# An antibody Fv against a Synergistota cytidine deaminase

The target was a cytidine deaminase from Synergistota: MNWPHSVTPEALLKKAREAQQAAYVPYSRFPVGAALLTAEGTVILGCNVENASYGLSICAERNALTTAVALGERHFVAIAVVGRHGEPCLPCGACRQFMAEFNAAFFVVLEEGTESLLYRLDLDLLPHPFVLEGAFPLEA

The starting Fv, each chain numbered sequentially, was: VH: QVQLQESGPGLVKPSQTLSLTCSFSGFSRSPSQLDFGWIRQPSGKGLEWLAHISGSGIIYYNPSLKSRLTISKDTSKNQVSLKITSVTAADTAVYFCAHEGIEIGASDYWGQGTLVTVSS VL: DIQMTQSTSSLSASVGDRVTITCRASQSIGIYLNWYQQKPGKAVKLLIWYAKYLQSGVPSRFSGSGSGTDYTLTISSLQQEDFATYFCQQDDVTTSTFGQGTKLEIK

Predicted complex (target, then binder):
């Protein structure tokens, strides 16, 4: 699997660790950080934001994506997600569908032990996303 | 061309505050996307990391020096600054600023350094 | 608090030699190890990032290896311009620590 950008998977993981430090997690005490990479090379950070009503909590991936959209960004190529050190922090199903809205072929970068672990959203995590018939197709 | 240039007072008296400035230029990324650090080297000795400031404004300090350090970034002036309070002779060193490249996550550009001597 | 140890403070070698410089971390640091070259009067130069990746513009005779706690920098055929001091660096998000350096001198 060939990485498509000059910003390396390892650098993106480091930025996700930076984002993790800002997480608001008074209930679970499980901070998650995300670093979202645009095709233009901009990195947007996100972290999980918990709510006492758990259904209102925002995951790090969606926090990063919503922040990026508010800043005018639309072309995303990759996202790094980190949680417990050395353990892969897989996106939940809602976050996978949310990412697929912008790029079905997202690169997802996770940490496993001492290595970076690369997944493709369309190949590894969500091969059959929900898509509305007659809407604009997701662009690669 | 990427350039980093440190400037400082040269000589500082003990107990005073040491103030350093790093001017940066030639980066293709917005100043708000640039990460910087400060490193020092006493004469004949190794490198000692002091502080890091990210493009987003997140700051980390060397834990052994944290109470005396302040790092800041002024994106409008393209400057990163470091202050060290209550200096002693142990603070005599060459001080470097460095950029941490977002593409690789390592200190890819360093300034030439500026010597600061703490003496009465 | 992570300690980085370069057990050899000075190493003598001749042009053309294969040289190996070692660095040991006090605990596992994974991929987060960099190598730098310092010459008097010159800016410090990044050689290797994340233990094994060669920085753009660095000659291919330089290579890095290792993981966990034990790391090496190798120069496959030493050149005149390679006489310098070499530092390893652990660099995670919250802290950074350098080894004490290994000075490579002409034999």
């Amino acid at each position: 699997m060939n990485w498509p950008h000059s910003v390396t998977p390892e650098a993106l993981l480091k930025k996700a660790r930076e984002a993790q430090q800002a997480a608001y997690v008074p209930y679970s005490r499980f901070p998650v950080g995300a670093a979202l990479l645009t095709a233009e090379g901009t990195v947007i950070l996100g972290c999980n934001v918990e709510n006492a009503s758990y259904g209102l909590s925002i995951c790090a991936e969606r926090n990063a994506l919503t922040t990026a959209v508010a800043l005018g960004e639309r072309h995303f190529v990759a996202i790094a997600v980190v949680g417990r050190h050395g353990e892969p922090c897989l996106p939940c199903g809602a976050c996978r569908q949310f990412m697929a809205e912008f790029n079905a072929a997202f690169f997802v970068v996770l940490e496993e032990g001492t290595e970076s672990l690369l997944y493709r959203l369309d190949l590894d995590l969500l091969p059959h996303p929900f898509v509305l018939e007659g809407a604009f197709p997701l662009e690669a | 061309q990427v350039q980093l240039q440190e400037s400082g007072p040269g000589l500082v008296k003990p107990s005073q505050t040491l103030s350093l400035t790093c001017s940066f230029s030639g980066f293709s990324r917005s100043p708000s996307q640039l990460d910087f650090g400060w490193i020092r080297q006493p004469s004949g000795k190794g490198l000692e990391w002091l502080a890091h400031i990210s493009g987003s404004g997140i700051i980390y300090y060397n834990p052994s020096l944290k109470s005396r350090l302040t790092i800041s970034k002024d994106t409008s002036k393209n400057q990163v600054s470091l202050k060290i309070t209550s200096v002693t002779a142990a603070d005599t060193a060459v001080y470097f600023c460095a950029h941490e490249g977002i593409e690789i996550g390592a200190s890819d550009y360093w300034g030439q350094g500026t010597l600061v001597t703490v003496s009465s | 608090d992570i300690q980085m140890t370069q057990s050899t403070s000075s190493l003598s070698a001749s042009v053309g030699d294969r040289v190996t410089i070692t660095c040991r971390a006090s605990q596992s640091i994974g991929i987060y190890l960099n190598w730098y070259q310092q010459k008097p009067g010159k800016a410090v130069k990044l050689l290797i990032w994340y233990a094994k990746y060669l920085q753009s513009g660095v000659p291919s005779r330089f290579s890095g290896s290792g993981s966990g706690t034990d790391y090496t920098l190798t120069i496959s055929s030493l050149q005149q311009e390679d006489f310098a001091t070499y530092f390893c660096q652990q660099d995670d998000v919250t802290t950074s620590t350098f080894g004490q350096g290994t000075k490579l001198e002409i034999k």

All structures and binding effects described here were computed, not measured.

## The heavy-chain loops

Let's begin with heavy S56T/Y60T, in CDR-H2. Heavy S56 had only grazed target E18 and L45, while heavy Y60 had rested against target Q21. The variant was predicted to bind better and became the parent, the design on which further mutations were made. Heavy T56 kept the same faint contacts and heavy T60 made no lasting ones, so the contacts did not explain the gain.

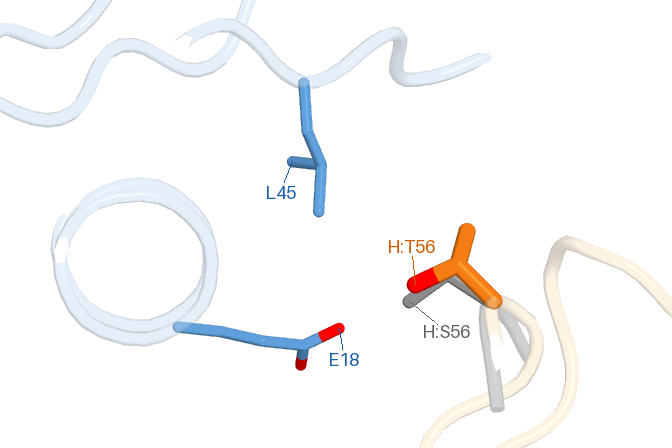
Heavy S56T beside target E18 and L45, with the old side chain in gray, the new one in orange and target residues in blue. These views use one predicted model apiece and draw its polar contacts as dashes; the discussion ignores those that don't recur across predictions.

Heavy T56S/I58N restored the serine near target E18 and L45 and replaced an isoleucine that lay against E18. The calculation disfavored it, and the parent stayed. No reliable binding geometry emerged. Asparagine may have been too polar to cover the carbon stem of that glutamate, though its effect was not isolated.

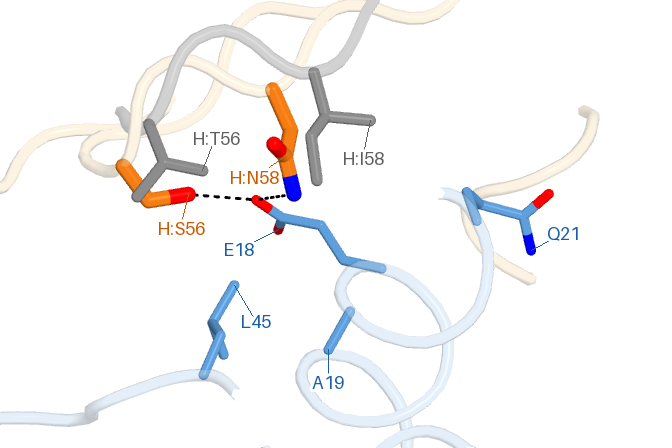
Heavy T56S/I58N with target E18, A19, Q21 and L45.

Heavy D35H/I58Y changed the same isoleucine along with a CDR-H1 aspartate, which formed a salt bridge with target K15 but also sat near the like charge of target E18. Predicted binding was far worse, and the Fv could not be placed with confidence. Losing the bridge plausibly cost more than easing the repulsion returned, although the tyrosine may have contributed.

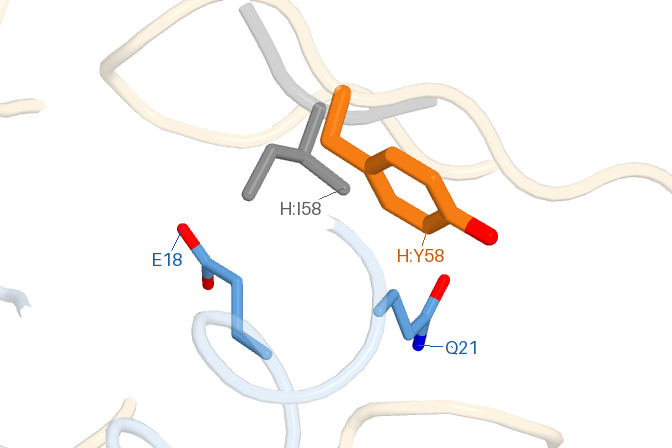
Heavy I58Y, laid onto the parent's pose, with target E18 and Q21.

Next came heavy I102M with light D91Q. Heavy I102, in CDR-H3, had leaned on target V43, and light D91, in CDR-L3, had formed a salt bridge with target K14. This pair underperformed badly in silico and left no dependable structure to inspect. Glutamine can hydrogen-bond but cannot balance a lysine's charge, which made the lost bridge a reasonable suspect.

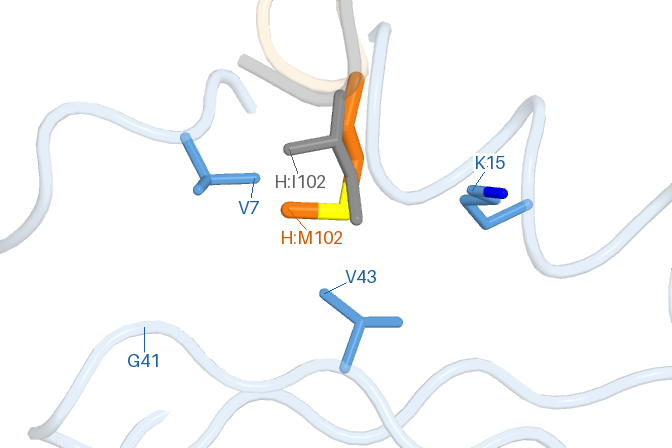
Heavy I102M among target V7, K15, G41 and V43.

Within CDR-H3, heavy I102E/G105W altered both the contact with target V43 and a glycine whose backbone hydrogen-bonded to target K14. The mutations were predicted to destabilize the complex greatly, and its arrangement became uncertain. Either could have been responsible: glutamate brought charge to a nonpolar contact, and tryptophan demanded room where there had been no side chain.

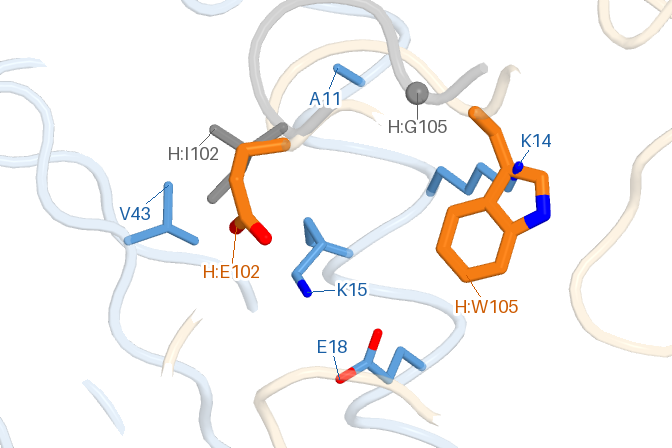
Heavy I102E/G105W, superimposed on the parent's pose, with target A11, K14, K15, E18 and V43.

Heavy I58M/I102L was combined with light S28T. The two isoleucines had met target E18 and V43, respectively, and the CDR-L1 serine had brushed target T114. The modelled interface deteriorated. Yet heavy M58 reached target E18 and Q21, and heavy L102 touched target V7, K15 and V43. Although light T28 lost contact, light I31 gained target T114 and light T94 gained target Q21. These broader contacts did not account for the result.

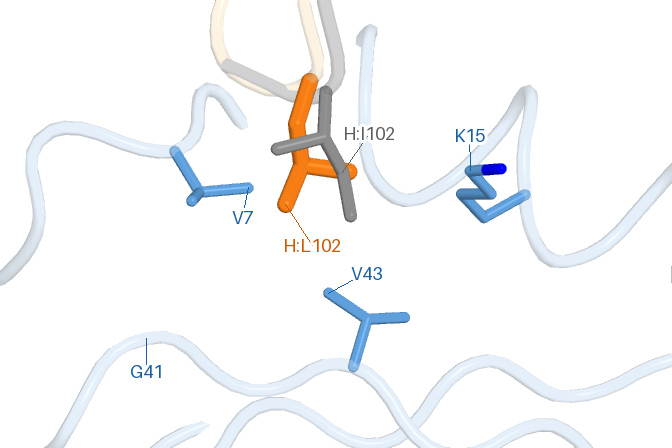
Heavy I102L with target V7, K15, G41 and V43.

Now consider heavy Q33E/E103N. Heavy Q33, in CDR-H1, had hydrogen-bonded to the backbone of target V43. Heavy E103 had lain along target S6 and V7, with its own backbone hydrogen-bonded to target T8. The variant was strongly disfavored by the calculation, with no trustworthy placement. Glutamate lacks glutamine's hydrogen-bond donor, and the shorter asparagine may have supported CDR-H3 less well.

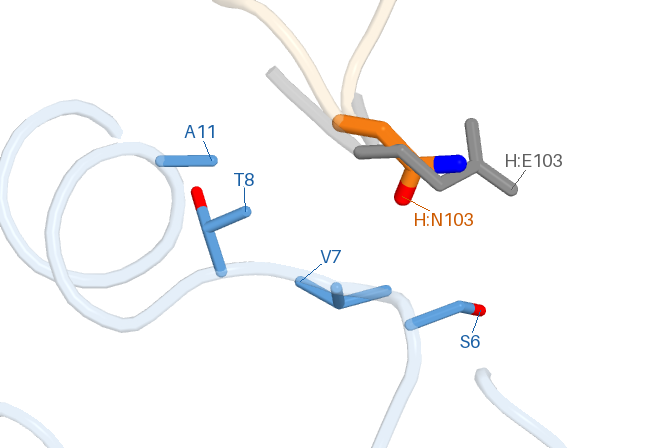
Heavy E103N beside target S6, V7, T8 and A11.

## CDR-L1 and the heavy-chain contacts

Still on the heavy S56T/Y60T parent, heavy I104M joined light G30S/Y32R. All three original residues made only glancing contacts: heavy I104 with target T8 and A11, light G30 with target T114, and light Y32 with target E111. The design was predicted to bind far worse, and its binding mode was unresolved. Perhaps arginine was repelled by nearby target K14, or the loop needed glycine's flexibility.

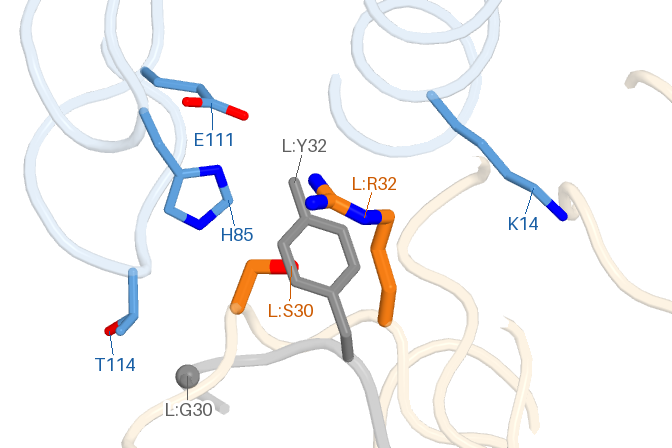
Light G30S/Y32R with target K14, H85, E111 and T114.

Heavy T56S was then paired with light I31K/Y32F. Heavy T56 had skimmed target E18 and L45, light I31 had sat against target E10, and light Y32 had just reached target E111. The modelled interface improved, and this became the parent. Heavy S56 now hydrogen-bonded to target E18. Light K31 lay against target T114 and formed a salt bridge with target E115, while light F32 settled onto target K14. An aromatic face suits the carbon chain of lysine, but any of the three mutations could have helped.

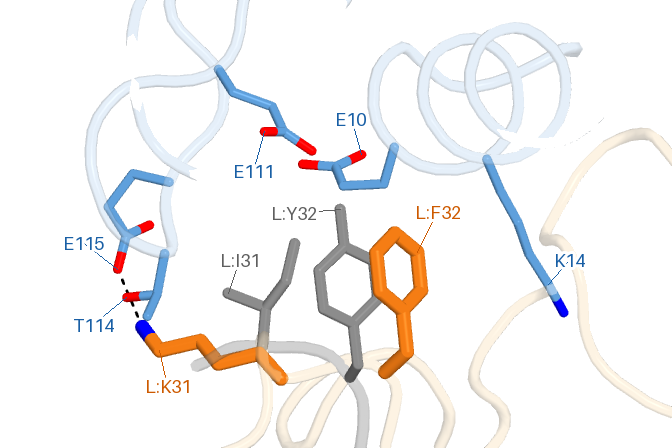
Light I31K/Y32F with target E10, K14, E111, T114 and E115.

In this parent, heavy Q33 hydrogen-bonded to target T42, and heavy E103 still held target S6 through T8. Changing both, with heavy Q33L/E103T, gave a variant that underperformed severely in silico and had no well-defined orientation. Leucine's side chain cannot hydrogen-bond, and threonine, branched close to the backbone, may have disturbed the pairing with target T8.

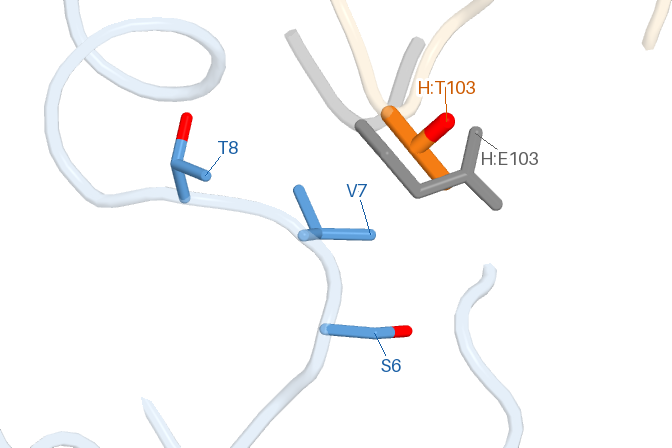
Heavy E103T next to target S6, V7 and T8.

Heavy R29D/I104V replaced a CDR-H1 arginine that hydrogen-bonded to the backbone of target G41 and an isoleucine that grazed target T8 and A11. A large destabilization of the complex was predicted. Neither new residue kept a steady contact, and heavy E103 lost its backbone hydrogen bonds to target T8. The mutated positions may therefore have helped hold CDR-H3 in place.

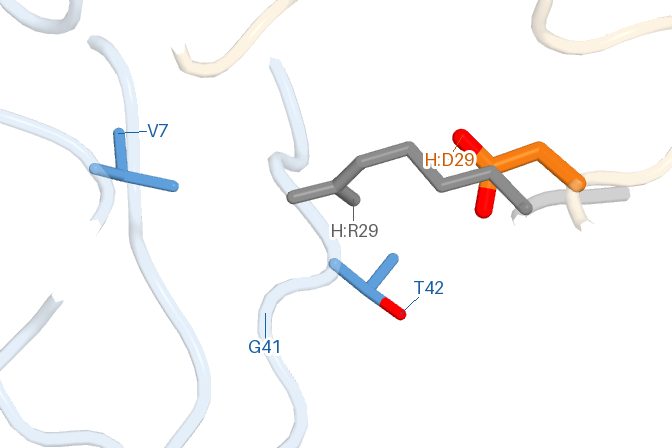
Heavy R29D with target V7, G41 and T42.

Another variant combined heavy I58F with light K31L. The isoleucine had rested on target E18, and the lysine had touched target T114 while bridging to target E115. The calculation favored the pair, and both were carried into a new parent. Heavy F58 spanned target E18 and Q21, and light L31 lay against target T114 and E115. The broad ring, the leucine's nonpolar contact, or both apparently outweighed the loss of that lysine's salt bridge.

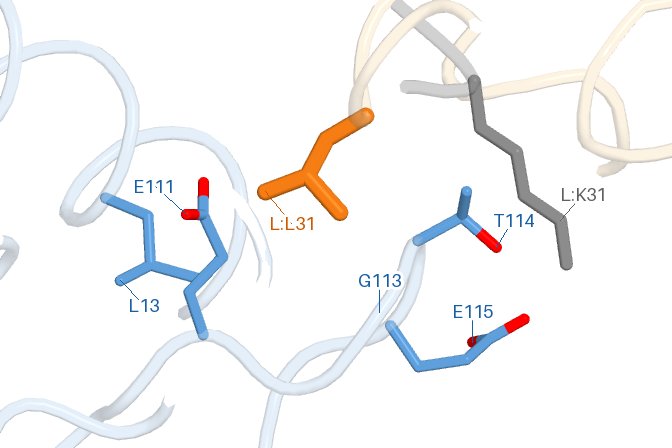
Light K31L among target L13, E111, G113, T114 and E115.

## Around the target helix from E10 to Q21

Light G30A/Y50R/T94S involved all three light-chain loops. The glycine had brushed target T114, the CDR-L2 tyrosine had covered target E10 and hydrogen-bonded to its backbone, and the threonine had met target Q21. The modelled interface deteriorated sharply, and the Fv shifted. Light R50 hydrogen-bonded to target T8, light A30 lost contact, and light S94 scarcely reached target Q21. Heavy S54, S56 and F58 all lost their hold on target E18, with the ring now against target A19, A22 and L45. The tyrosine may have helped set the orientation of both chains, though it was not tested alone.

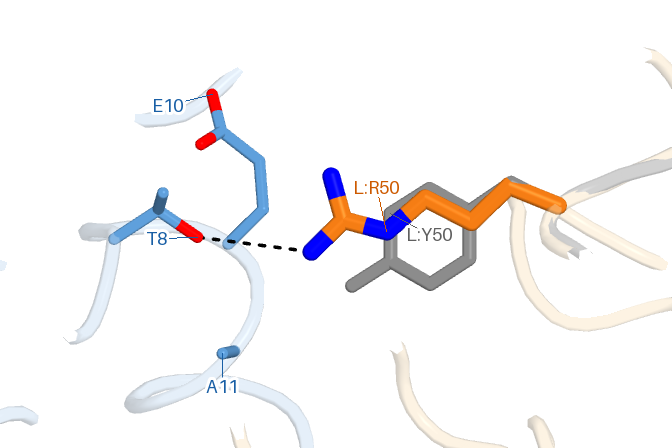
Light Y50R, with the parent laid onto the new pose, near target T8, E10 and A11.

Heavy E103V came with light V93N. The glutamate had run along target S6 to T8, and the CDR-L3 valine had nestled among target K14, R17 and E18. This variant was predicted to bind much worse, and no convincing complex emerged. Those charged helix residues have nonpolar stems that probably suited valine better than asparagine, and shortening heavy E103 may also have hurt.

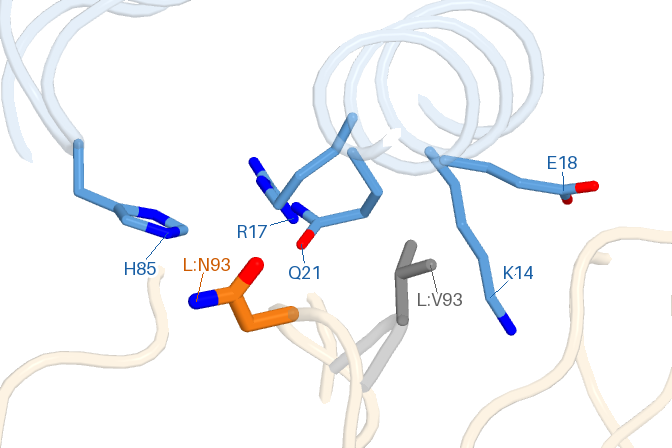
Light V93N with target K14, R17, E18, Q21 and H85.

With light G30L/F32D, we returned to CDR-L1, where the glycine lay at the edge of target T114 and the ring rested on target E10 and K14. It underperformed the parent in silico. Light L30 gained contact with target H85 and T114, but light D32 held nothing steadily and light L31 lost target E115. Removing the ring and placing an acid near target E10 probably outweighed the added packing.

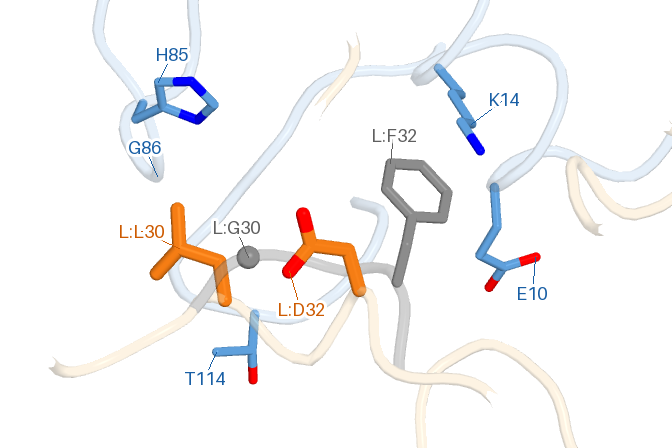
Light G30L/F32D with target E10, K14, H85, G86 and T114.

Heavy S54H with light V93S changed a CDR-H2 serine that hydrogen-bonded to target E18, along with the valine set among target K14, R17 and E18. The calculation disfavored it by a wide margin, leaving the geometry in doubt. Histidine may have been too bulky for the serine's place, while serine offered little of valine's nonpolar surface.

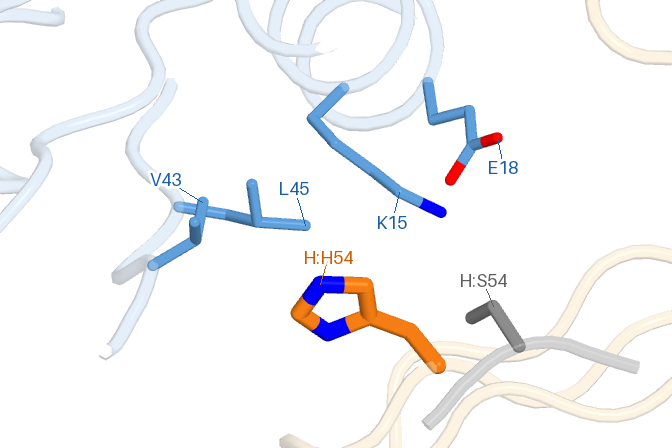
Heavy S54H beside target K15, E18, V43 and L45.

## The interface as a whole

The best design carried heavy I58F/Y60T and light I31L/Y32F, with heavy position 56 back at serine. It was predicted to bind far better than the start, and its interface was modelled with moderate confidence.

Its sequence was: VH: QVQLQESGPGLVKPSQTLSLTCSFSGFSRSPSQLDFGWIRQPSGKGLEWLAHISGSGFITYNPSLKSRLTISKDTSKNQVSLKITSVTAADTAVYFCAHEGIEIGASDYWGQGTLVTVSS VL: DIQMTQSTSSLSASVGDRVTITCRASQSIGLFLNWYQQKPGKAVKLLIWYAKYLQSGVPSRFSGSGSGTDYTLTISSLQQEDFATYFCQQDDVTTSTFGQGTKLEIK

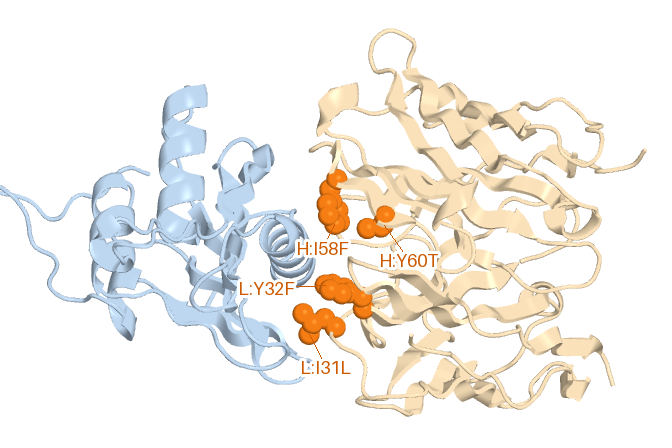
The final complex, with the target in pale blue, the binder in pale orange and side chains that differ from the start as orange spheres.

So what did this target want? Mutations always came in groups, so the preferences at single positions remained inferences. The predictions favored acids facing the helix lysines: heavy E100 and light D91 for target K14, and heavy D35 for target K15. Target E18 was served by small hydroxyl side chains at heavy 54 and 56.

Around these polar contacts, the predictions favored rings and nonpolar groups lying along the target's side chains: phenylalanine at heavy 58 and light 32, tyrosine at light 50, valine at light 93, leucine at light 31 and isoleucine at heavy 102. They also favored keeping the hydrogen bonds from heavy R29 to target G41, from the backbone of heavy E103 to target T8, and from the backbone of heavy G105 to target K14.

The calculations disfavored variants that neutralized heavy D35 or light D91, replaced heavy Q33 or E103, added bulk at heavy 54 or 105, made light 93 polar, or put a charge in place of the rings at light 32 and 50.